The target is a protein N-acetyltransferase of the RimJ/RimL family from Bacillales.

Target sequence: MGNLEDGDLRLRPLDIESDVPFALDWYQDPDVLRNSEGEGTEPYNQETVERMYRYLSEHGELYIIEVQESGVWKPIGDVALCPDMVPIVIGNILYRGLGLGRRVIQMLMDRATALGWERLVVSKVYSYNRSSLRMFESVGFRRVAEFQDDKGRTCVKMELKLGQKEGCRCEQ

Starting minibinder: MNKELFEELKKLVKEFARGKLSEKELYEKMLEVLLEYSNRDKKEAAKYLKEYRREILKEIFTFSREKAIETDDVMKEILEELS

Structure prediction before any mutation:
Amino acid sequence: MGNLEDGDLRLRPLDIESDVPFALDWYQDPDVLRNSEGEGTEPYNQETVERMYRYLSEHGELYIIEVQESGVWKPIGDVALCPDMVPIVIGNILYRGLGLGRRVIQMLMDRATALGWERLVVSKVYSYNRSSLRMFESVGFRRVAEFQDDKGRTCVKMELKLGQKEGCRCEQ
Amino acid sequence: MNKELFEELKKLVKEFARGKLSEKELYEKMLEVLLEYSNRDKKEAAKYLKEYRREILKEIFTFSREKAIETDDVMKEILEELS
Repeated sequence: MGNLEDGDLRLRPLDIESDVPFALDWYQDPDVLRNSEGEGTEPYNQETVERMYRYLSEHGELYIIEVQESGVWKPIGDVALCPDMVPIVIGNILYRGLGLGRRVIQMLMDRATALGWERLVVSKVYSYNRSSLRMFESVGFRRVAEFQDDKGRTCVKMELKLGQKEGCRCEQ
Repeated sequence: MNKELFEELKKLVKEFARGKLSEKELYEKMLEVLLEYSNRDKKEAAKYLKEYRREILKEIFTFSREKAIETDDVMKEILEELS
């Protein structure tokens, strides 16, 4: 598993030992936590982040999202490409709202197509997270179910059908 | 797939995710259900758990990420016991 690159944006494989020290800061942010696991989620300690990253790397391809500024790659978040989920965090608040999430998901759609996957699944988006819902819809995901999490909060499941051959486009 | 076994395992994991079982209780109950359905053949019990692991985790990850991660650790312990 190697880097995925698109101009000034890249997804590099996450290395738990070297990346957790700076990634931990993202999981102190109440907006990150609220959008990931719901309102009232406690800040993660290092062990929690390591366990989460270990889980994601065992179940899919886990990446650090980096943006190039002045010749230097700067980590700004993480994303995992898993058969049944695509969890994405833009951890640095200064980089939210800039269309980077859309670009990241497009890169993963291309990766999944190259892997021969038939679809992408976003297992859970909280219904109040309207920006994520819009972002996924903008690249062709559709809402396929609503359900509640363990605390009764409404969540949306989304799916995108991919082509079966190399060269498929995400025009769905 | 043995649908009865799968549904029993899912029920136990959902009870754990809702806080109705401890990690120890989840381990004990899942191990016993696997052994019952495998006629106590450890190799076959391990095969069933490996076959169902991803589908079980998929269902509870949407419910609670923390509980999914904890469940996976319990299933790894069960697989060690069955080895």

Every complex described here is a computed model, and every binding outcome is predicted from it rather than measured.

The first mutant changes the binder's phenylalanine 63 to isoleucine and lysine 76 to asparagine, and it scores below the starting design, which remains the baseline. Phe63 lies against the target's Asp149 and Asp150, with a backbone-to-backbone hydrogen bond to the latter, while Lys76 forms a salt bridge with target Glu58. The mutant cannot be placed reliably on the target, so losing the ring, the charge or both may be responsible.

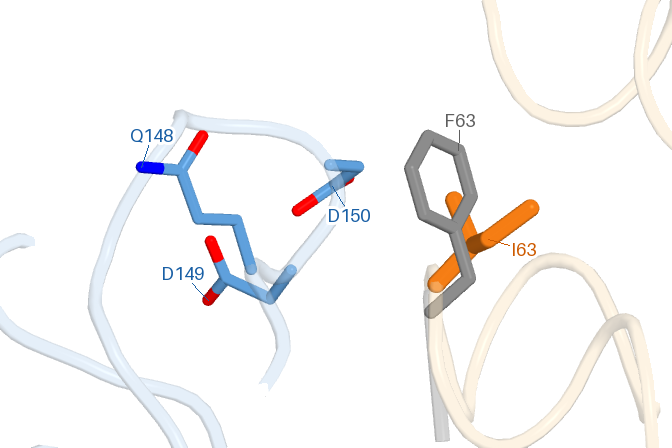
Phenylalanine 63 to isoleucine is overlaid on the baseline pose near target Asp149 and Asp150, with the old side chain gray, the new one orange and target residues blue. Throughout, dashed lines are the polar contacts of just the one model drawn; some don't hold up in repeat predictions, and the text doesn't count them.

Changing arginine 65 to methionine brings a predicted gain. In the binder's fourth helix, Arg65 forms a salt bridge with target Glu37. Methionine gives that up, but keeps the packing and backbone hydrogen bond to Glu37 and also reaches the target's Tyr44 and Met52. A flexible, nonpolar chain seems to suit these neighbors better than a charge does. Met65 joins the baseline.

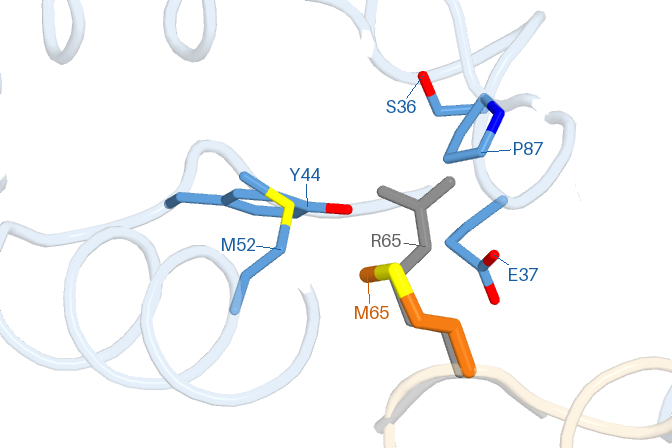
Arginine 65 to methionine is shown with target Glu37, Tyr44 and Met52.

With glutamate 59 to valine and phenylalanine 63 to isoleucine, both in the third helix, computed binding goes down sharply. Glu59 has no consistent partner on the target, whereas Phe63 meets target Asp149 and Asp150. Both replacements branch at the beta carbon, which helices tend to disfavor, but without a dependable model of the complex the cause stays open.

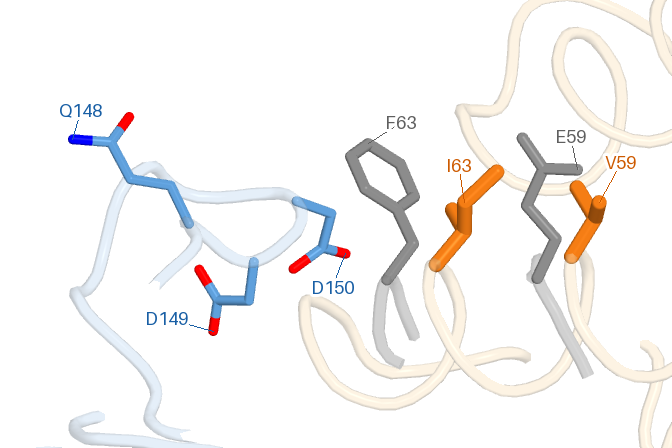
Glutamate 59 to valine and phenylalanine 63 to isoleucine are overlaid on the baseline pose, with target Gln148, Asp149 and Asp150.

Phenylalanine 61 to isoleucine gives a large predicted loss. From the third helix, the Phe61 ring rests against the target's Tyr55 and Met85. No trustworthy pose emerges for the mutant. Isoleucine is also hydrophobic, so its shorter, branched shape is the likelier problem.

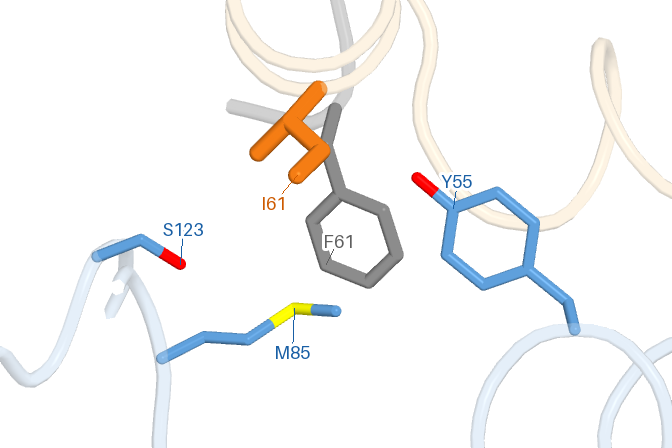
Phenylalanine 61 to isoleucine is laid onto the baseline pose beside target Tyr55, Met85 and Ser123.

The mutant carrying arginine 54 to leucine scores far below the baseline. Arg54, also in the third helix, touches Pro83 in a target loop and forms a salt bridge with the adjacent Asp84. Leucine cannot pair with a carboxylate, which plausibly explains the loss, although the mutant's placement is uncertain.

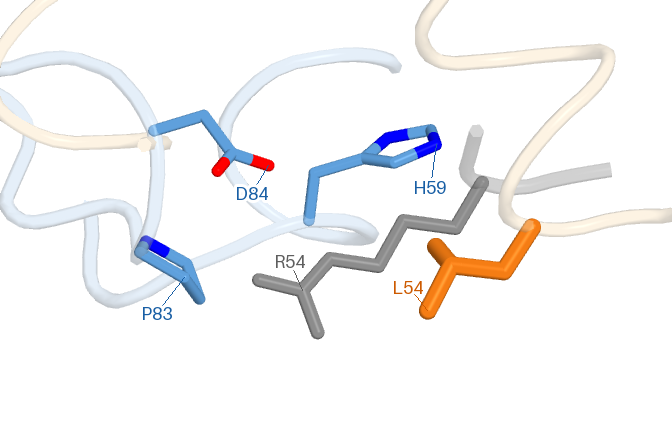
Arginine 54 to leucine is superimposed on the baseline pose near target His59, Pro83 and Asp84.

Pairing leucine 57 to phenylalanine with aspartate 72 to phenylalanine produces a large predicted loss. The two positions face one target helix, with Leu57 against its His59 and Asp72 against its Tyr55. Removing Asp72 should ease repulsion from nearby target Glu58, but the added rings may crowd this surface. There is no reliable pose to show whether either does.

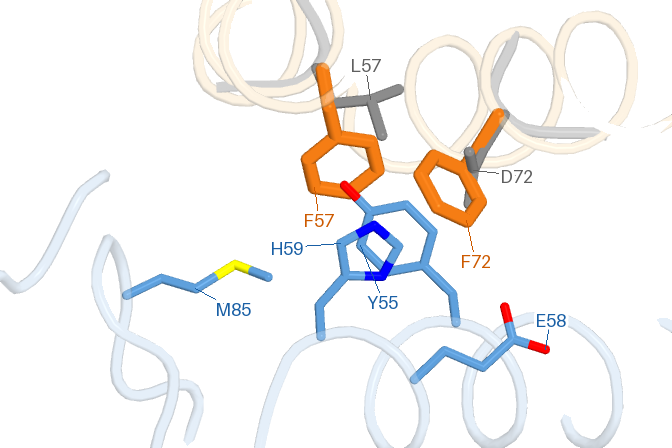
Leucine 57 to phenylalanine and aspartate 72 to phenylalanine are overlaid on the baseline pose by target Tyr55, Glu58 and His59.

When serine 64 to leucine accompanies methionine 65 to glutamine, computed binding goes down steeply. Ser64, in the loop between the third and fourth helices, contacts target Asp150, and Met65 lies against target Glu37, Tyr44 and Met52. The mutant has no convincing bound arrangement. Extra bulk in the loop and a polar amide among nonpolar neighbors are both possible causes.

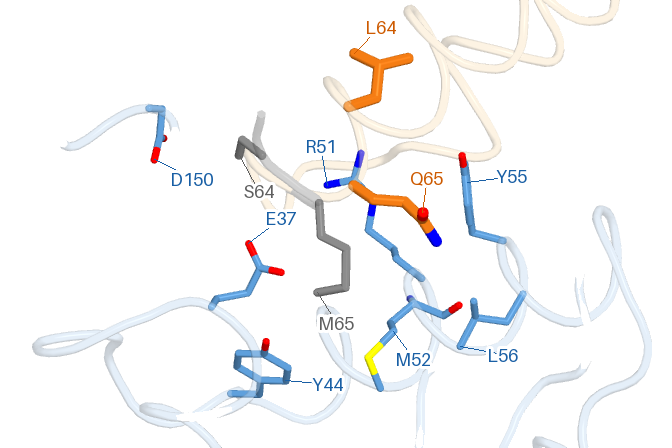
Serine 64 to leucine and methionine 65 to glutamine are laid onto the baseline pose, with target Glu37, Tyr44, Met52 and Asp150.

Phenylalanine 61 to asparagine scores above the baseline and is carried forward. The ring's packing against target Tyr55 and Met85 gives way to a hydrogen bond with Tyr55. Elsewhere, binder Leu57, Thr62 and Phe63 lose contact with target His59, Ser123 and Asp149, respectively. Given the isoleucine result, a well-placed polar group appears to be worth more here than hydrophobicity alone.

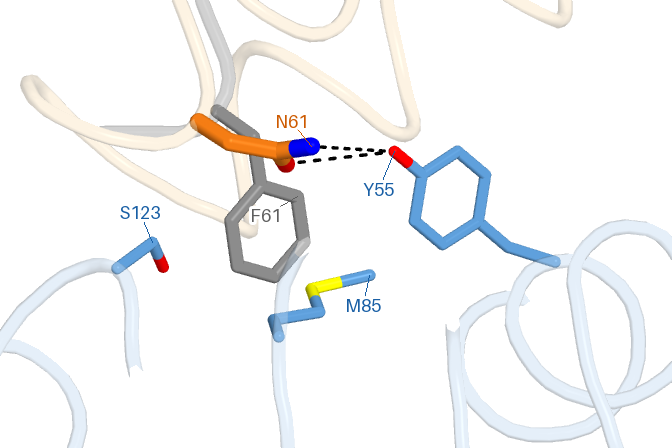
Phenylalanine 61 to asparagine appears with target Tyr55, Met85 and Ser123.

Glutamate 23 to tyrosine leaves computed binding about level, and the baseline stands. Glu23, in the second helix, only grazes target Arg51, and tyrosine finds no lasting contact. The position seems too peripheral to matter much.

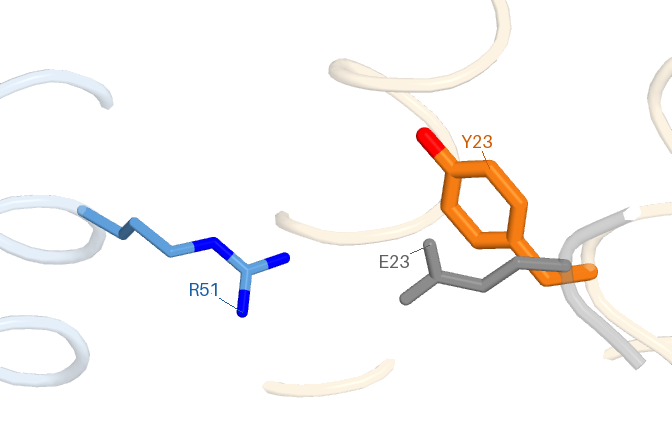
Glutamate 23 to tyrosine is drawn with target Arg51.

Changing glutamate 70 to tryptophan yields no clear predicted gain or loss. From the fourth helix, Glu70 scarcely reaches target Arg51, while the much larger indole settles against both Arg51 and target Thr48. Added contact does not automatically improve a design, and this edit is left behind.

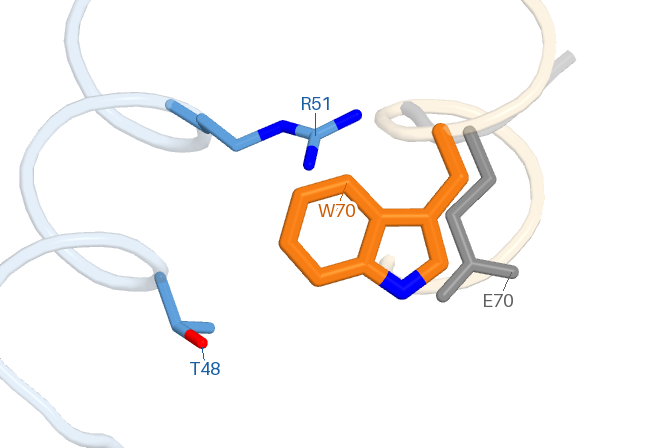
Glutamate 70 to tryptophan is shown beside target Thr48 and Arg51.

The leucine 57 to asparagine mutant scores about even with the baseline and is not kept. Asparagine preserves the contact that Leu57 now makes with target Tyr55 and adds a hydrogen bond to target His59. Binder Met65 also gains packing against target Tyr55 and Met85. However, binder Asp72 loses its own hydrogen bond to His59, so the changes may cancel.

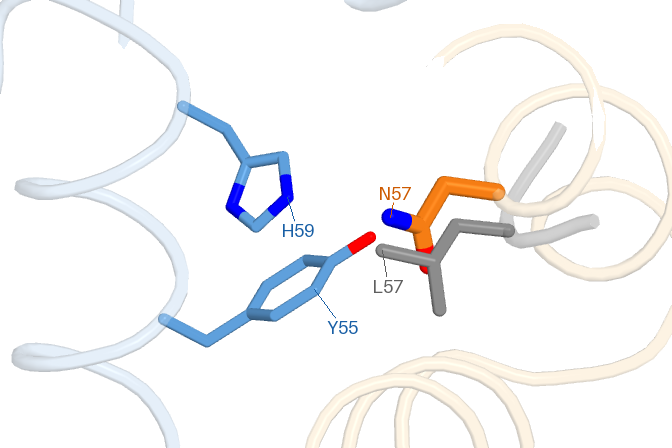
Leucine 57 to asparagine appears next to target Tyr55 and His59.

On its own, phenylalanine 63 to isoleucine leaves computed binding essentially unchanged. In this baseline, Phe63 leans on target Asp150 without the earlier backbone hydrogen bond, and isoleucine merely brushes target Lys124 and Asp149. The ring stays, but it looks dispensable here, which cautions against blaming this edit alone for the earlier paired losses.

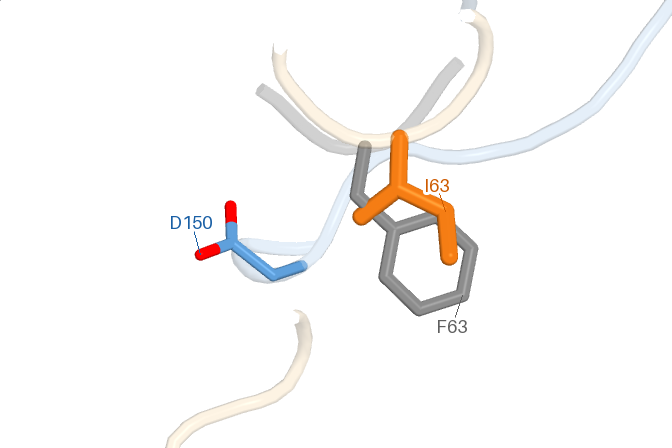
Phenylalanine 63 to isoleucine is drawn beside target Asp150.

Methionine 65 to glutamine, made alone, results in a predicted loss. The backbone hydrogen bond to target Glu37 survives, but the packing that Met65 now makes against target Pro87 disappears. Binder Phe63 recovers its contact with target Asp149 and backbone bond with Asp150, without making up the difference. Since glutamine and methionine are similar in length, nonpolar character is probably what counts.

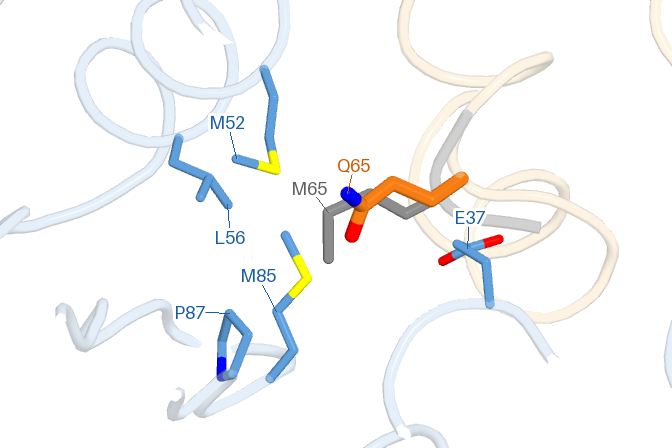
Methionine 65 to glutamine is shown among target Glu37, Met52, Met85 and Pro87.

With threonine 62 to glutamine and aspartate 73 to glutamate, computed binding goes up, and both edits enter the baseline. In the third helix, Gln62 retains threonine's contact with target Phe147 and reaches target Ser123, packing against it and hydrogen bonding to its backbone. In the fourth, Glu73 preserves the salt bridge to target Arg51. Binder Asn61 also picks up target Met85, and Phe63 regains its contact with target Asp149 and backbone bond with Asp150. Glutamine's longer reach is an attractive explanation, but neither edit is tested alone.

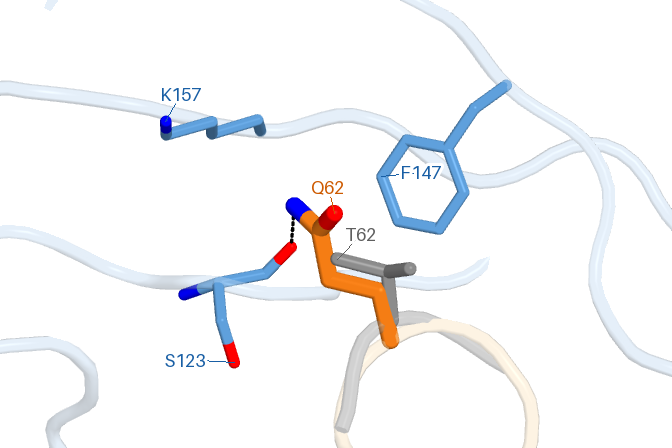
Threonine 62 to glutamine appears with target Ser123, Phe147 and Lys157.

Combining phenylalanine 63 to isoleucine with glutamate 66 to lysine scores roughly the same as the baseline, which is retained. Ile63 trades the contacts with target Asp149 and Asp150 for a backbone hydrogen bond to target Lys124. Binder Gln62 loses its bond to target Ser123, and binder Ser64 leaves Asp150. Position 66, in the fourth helix, only skims the target with either side chain. This region seems to allow alternative arrangements.

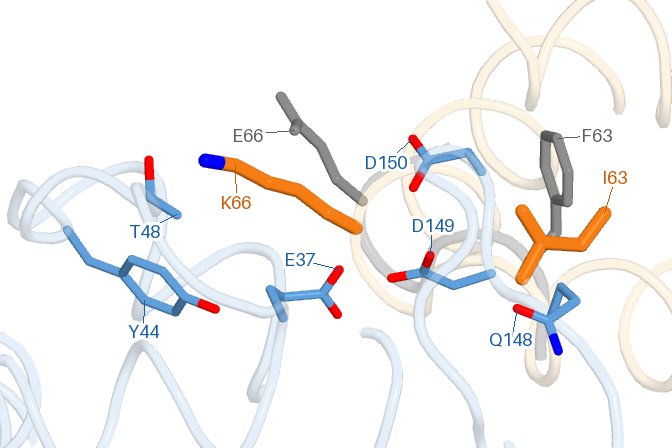
Phenylalanine 63 to isoleucine and glutamate 66 to lysine are shown with target Glu37, Tyr44, Asp149 and Asp150.

Serine 64 to lysine makes computed binding go down. The loop residue switches from target Asp150 to Glu37, and its neighbors' contacts shift too. Binder Phe63 gains a backbone bond to target Lys124 and Met65 meets target Leu56, but Asn61 loses its bond to target Tyr55 and contact with Met85, and Gln62 loses its bond to target Ser123. Despite the acidic surroundings, a long, basic chain apparently disrupts more than it adds.

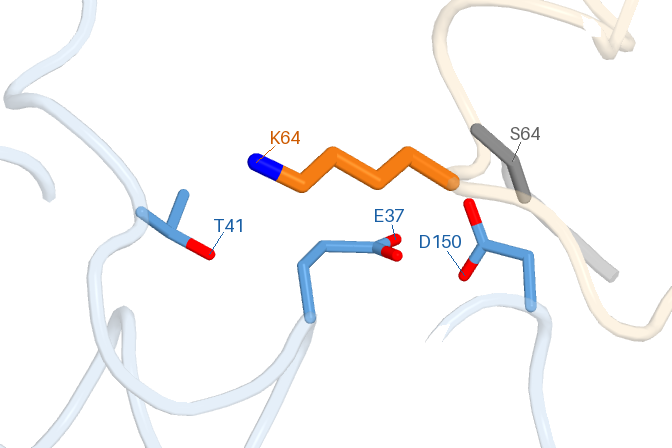
Serine 64 to lysine is drawn with target Glu37, Thr41 and Asp150.

Valine 13 to alanine together with glutamate 66 to lysine gives a predicted gain, and both are kept. Position 13, in the first helix, has no stable target contact before or after, and position 66 remains at the fringe of target Glu37. The contacts do not explain the result. Reversing a charge near Glu37 or altering the binder's internal packing could contribute, but neither is established.

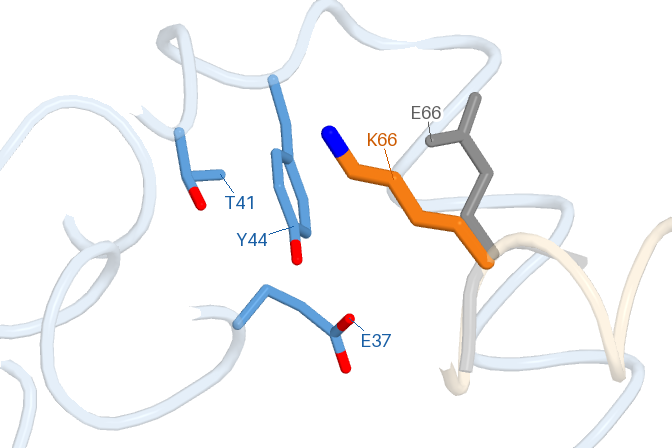
Glutamate 66 to lysine appears near target Glu37, Thr41 and Tyr44.

The mutant with aspartate 41 to arginine and leucine 57 to asparagine scores far below the baseline. Asp41 lies in a binder loop with no regular target partner, and Leu57 now only grazes target Tyr55 and His59. These sparse contacts do not account for the loss, and the mutant cannot be positioned with confidence. Asn57 was neutral earlier, so Arg41, the combination or the changed background may be responsible.

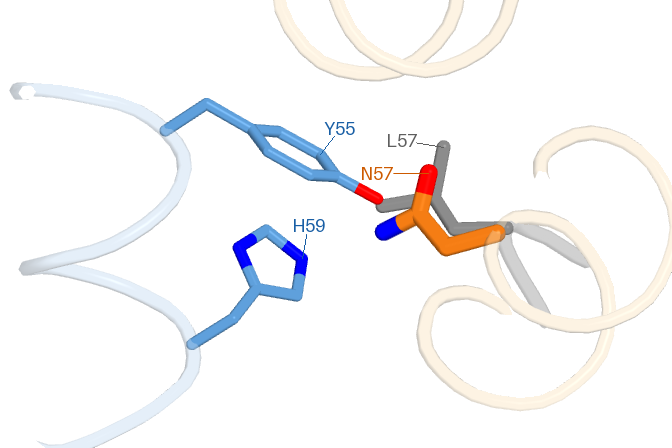
Leucine 57 to asparagine is overlaid on the baseline pose beside target Tyr55 and His59.

The best design overall carries valine 13 to alanine, phenylalanine 61 to asparagine, threonine 62 to glutamine, arginine 65 to methionine, glutamate 66 to lysine and aspartate 73 to glutamate. It scores far above the starting design, and its interface is modeled with confidence.

Final sequence: MNKELFEELKKLAKEFARGKLSEKELYEKMLEVLLEYSNRDKKEAAKYLKEYRREILKEINQFSMKKAIETDEVMKEILEELS

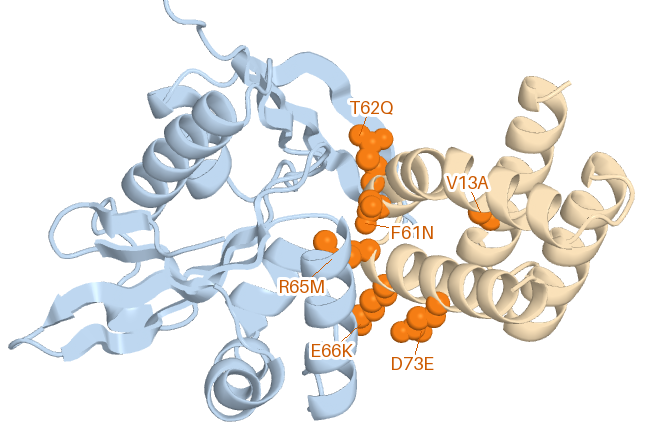
The whole final complex is shown with the target pale blue, the binder pale orange and the side chains that differ from the start as orange spheres.

Against this target, the predictions favor an interface built on the binder's third and fourth helices and the loop between them. At its center they prefer a compact hydrogen-bonding side chain at position 61 for target Tyr55, and a flexible, nonpolar one at 65 for target Met85 and Pro87, with binder Ile69 covering target Arg51, Met52 and Tyr55. Glutamine at 62, spanning target Ser123 and Phe147, is favored in company with glutamate at 73, which pairs with Arg51. Binder Phe63 and a small residue at 64 meet target Asp150, though the ring can be replaced in some backgrounds.

Around this center, the best model keeps binder Arg54 and Lys58 by target Pro83 and Asp84, binder Arg53 and Lys76 paired with target Glu58, and binder Asp72 bonded to target His59. The predictions argue against isoleucine at 61, leucine at 54, lysine at 64, glutamine or arginine at 65, and phenylalanines at 57 and 72 together. They show no clear benefit from the large aromatic residues tried at peripheral positions 23 and 70.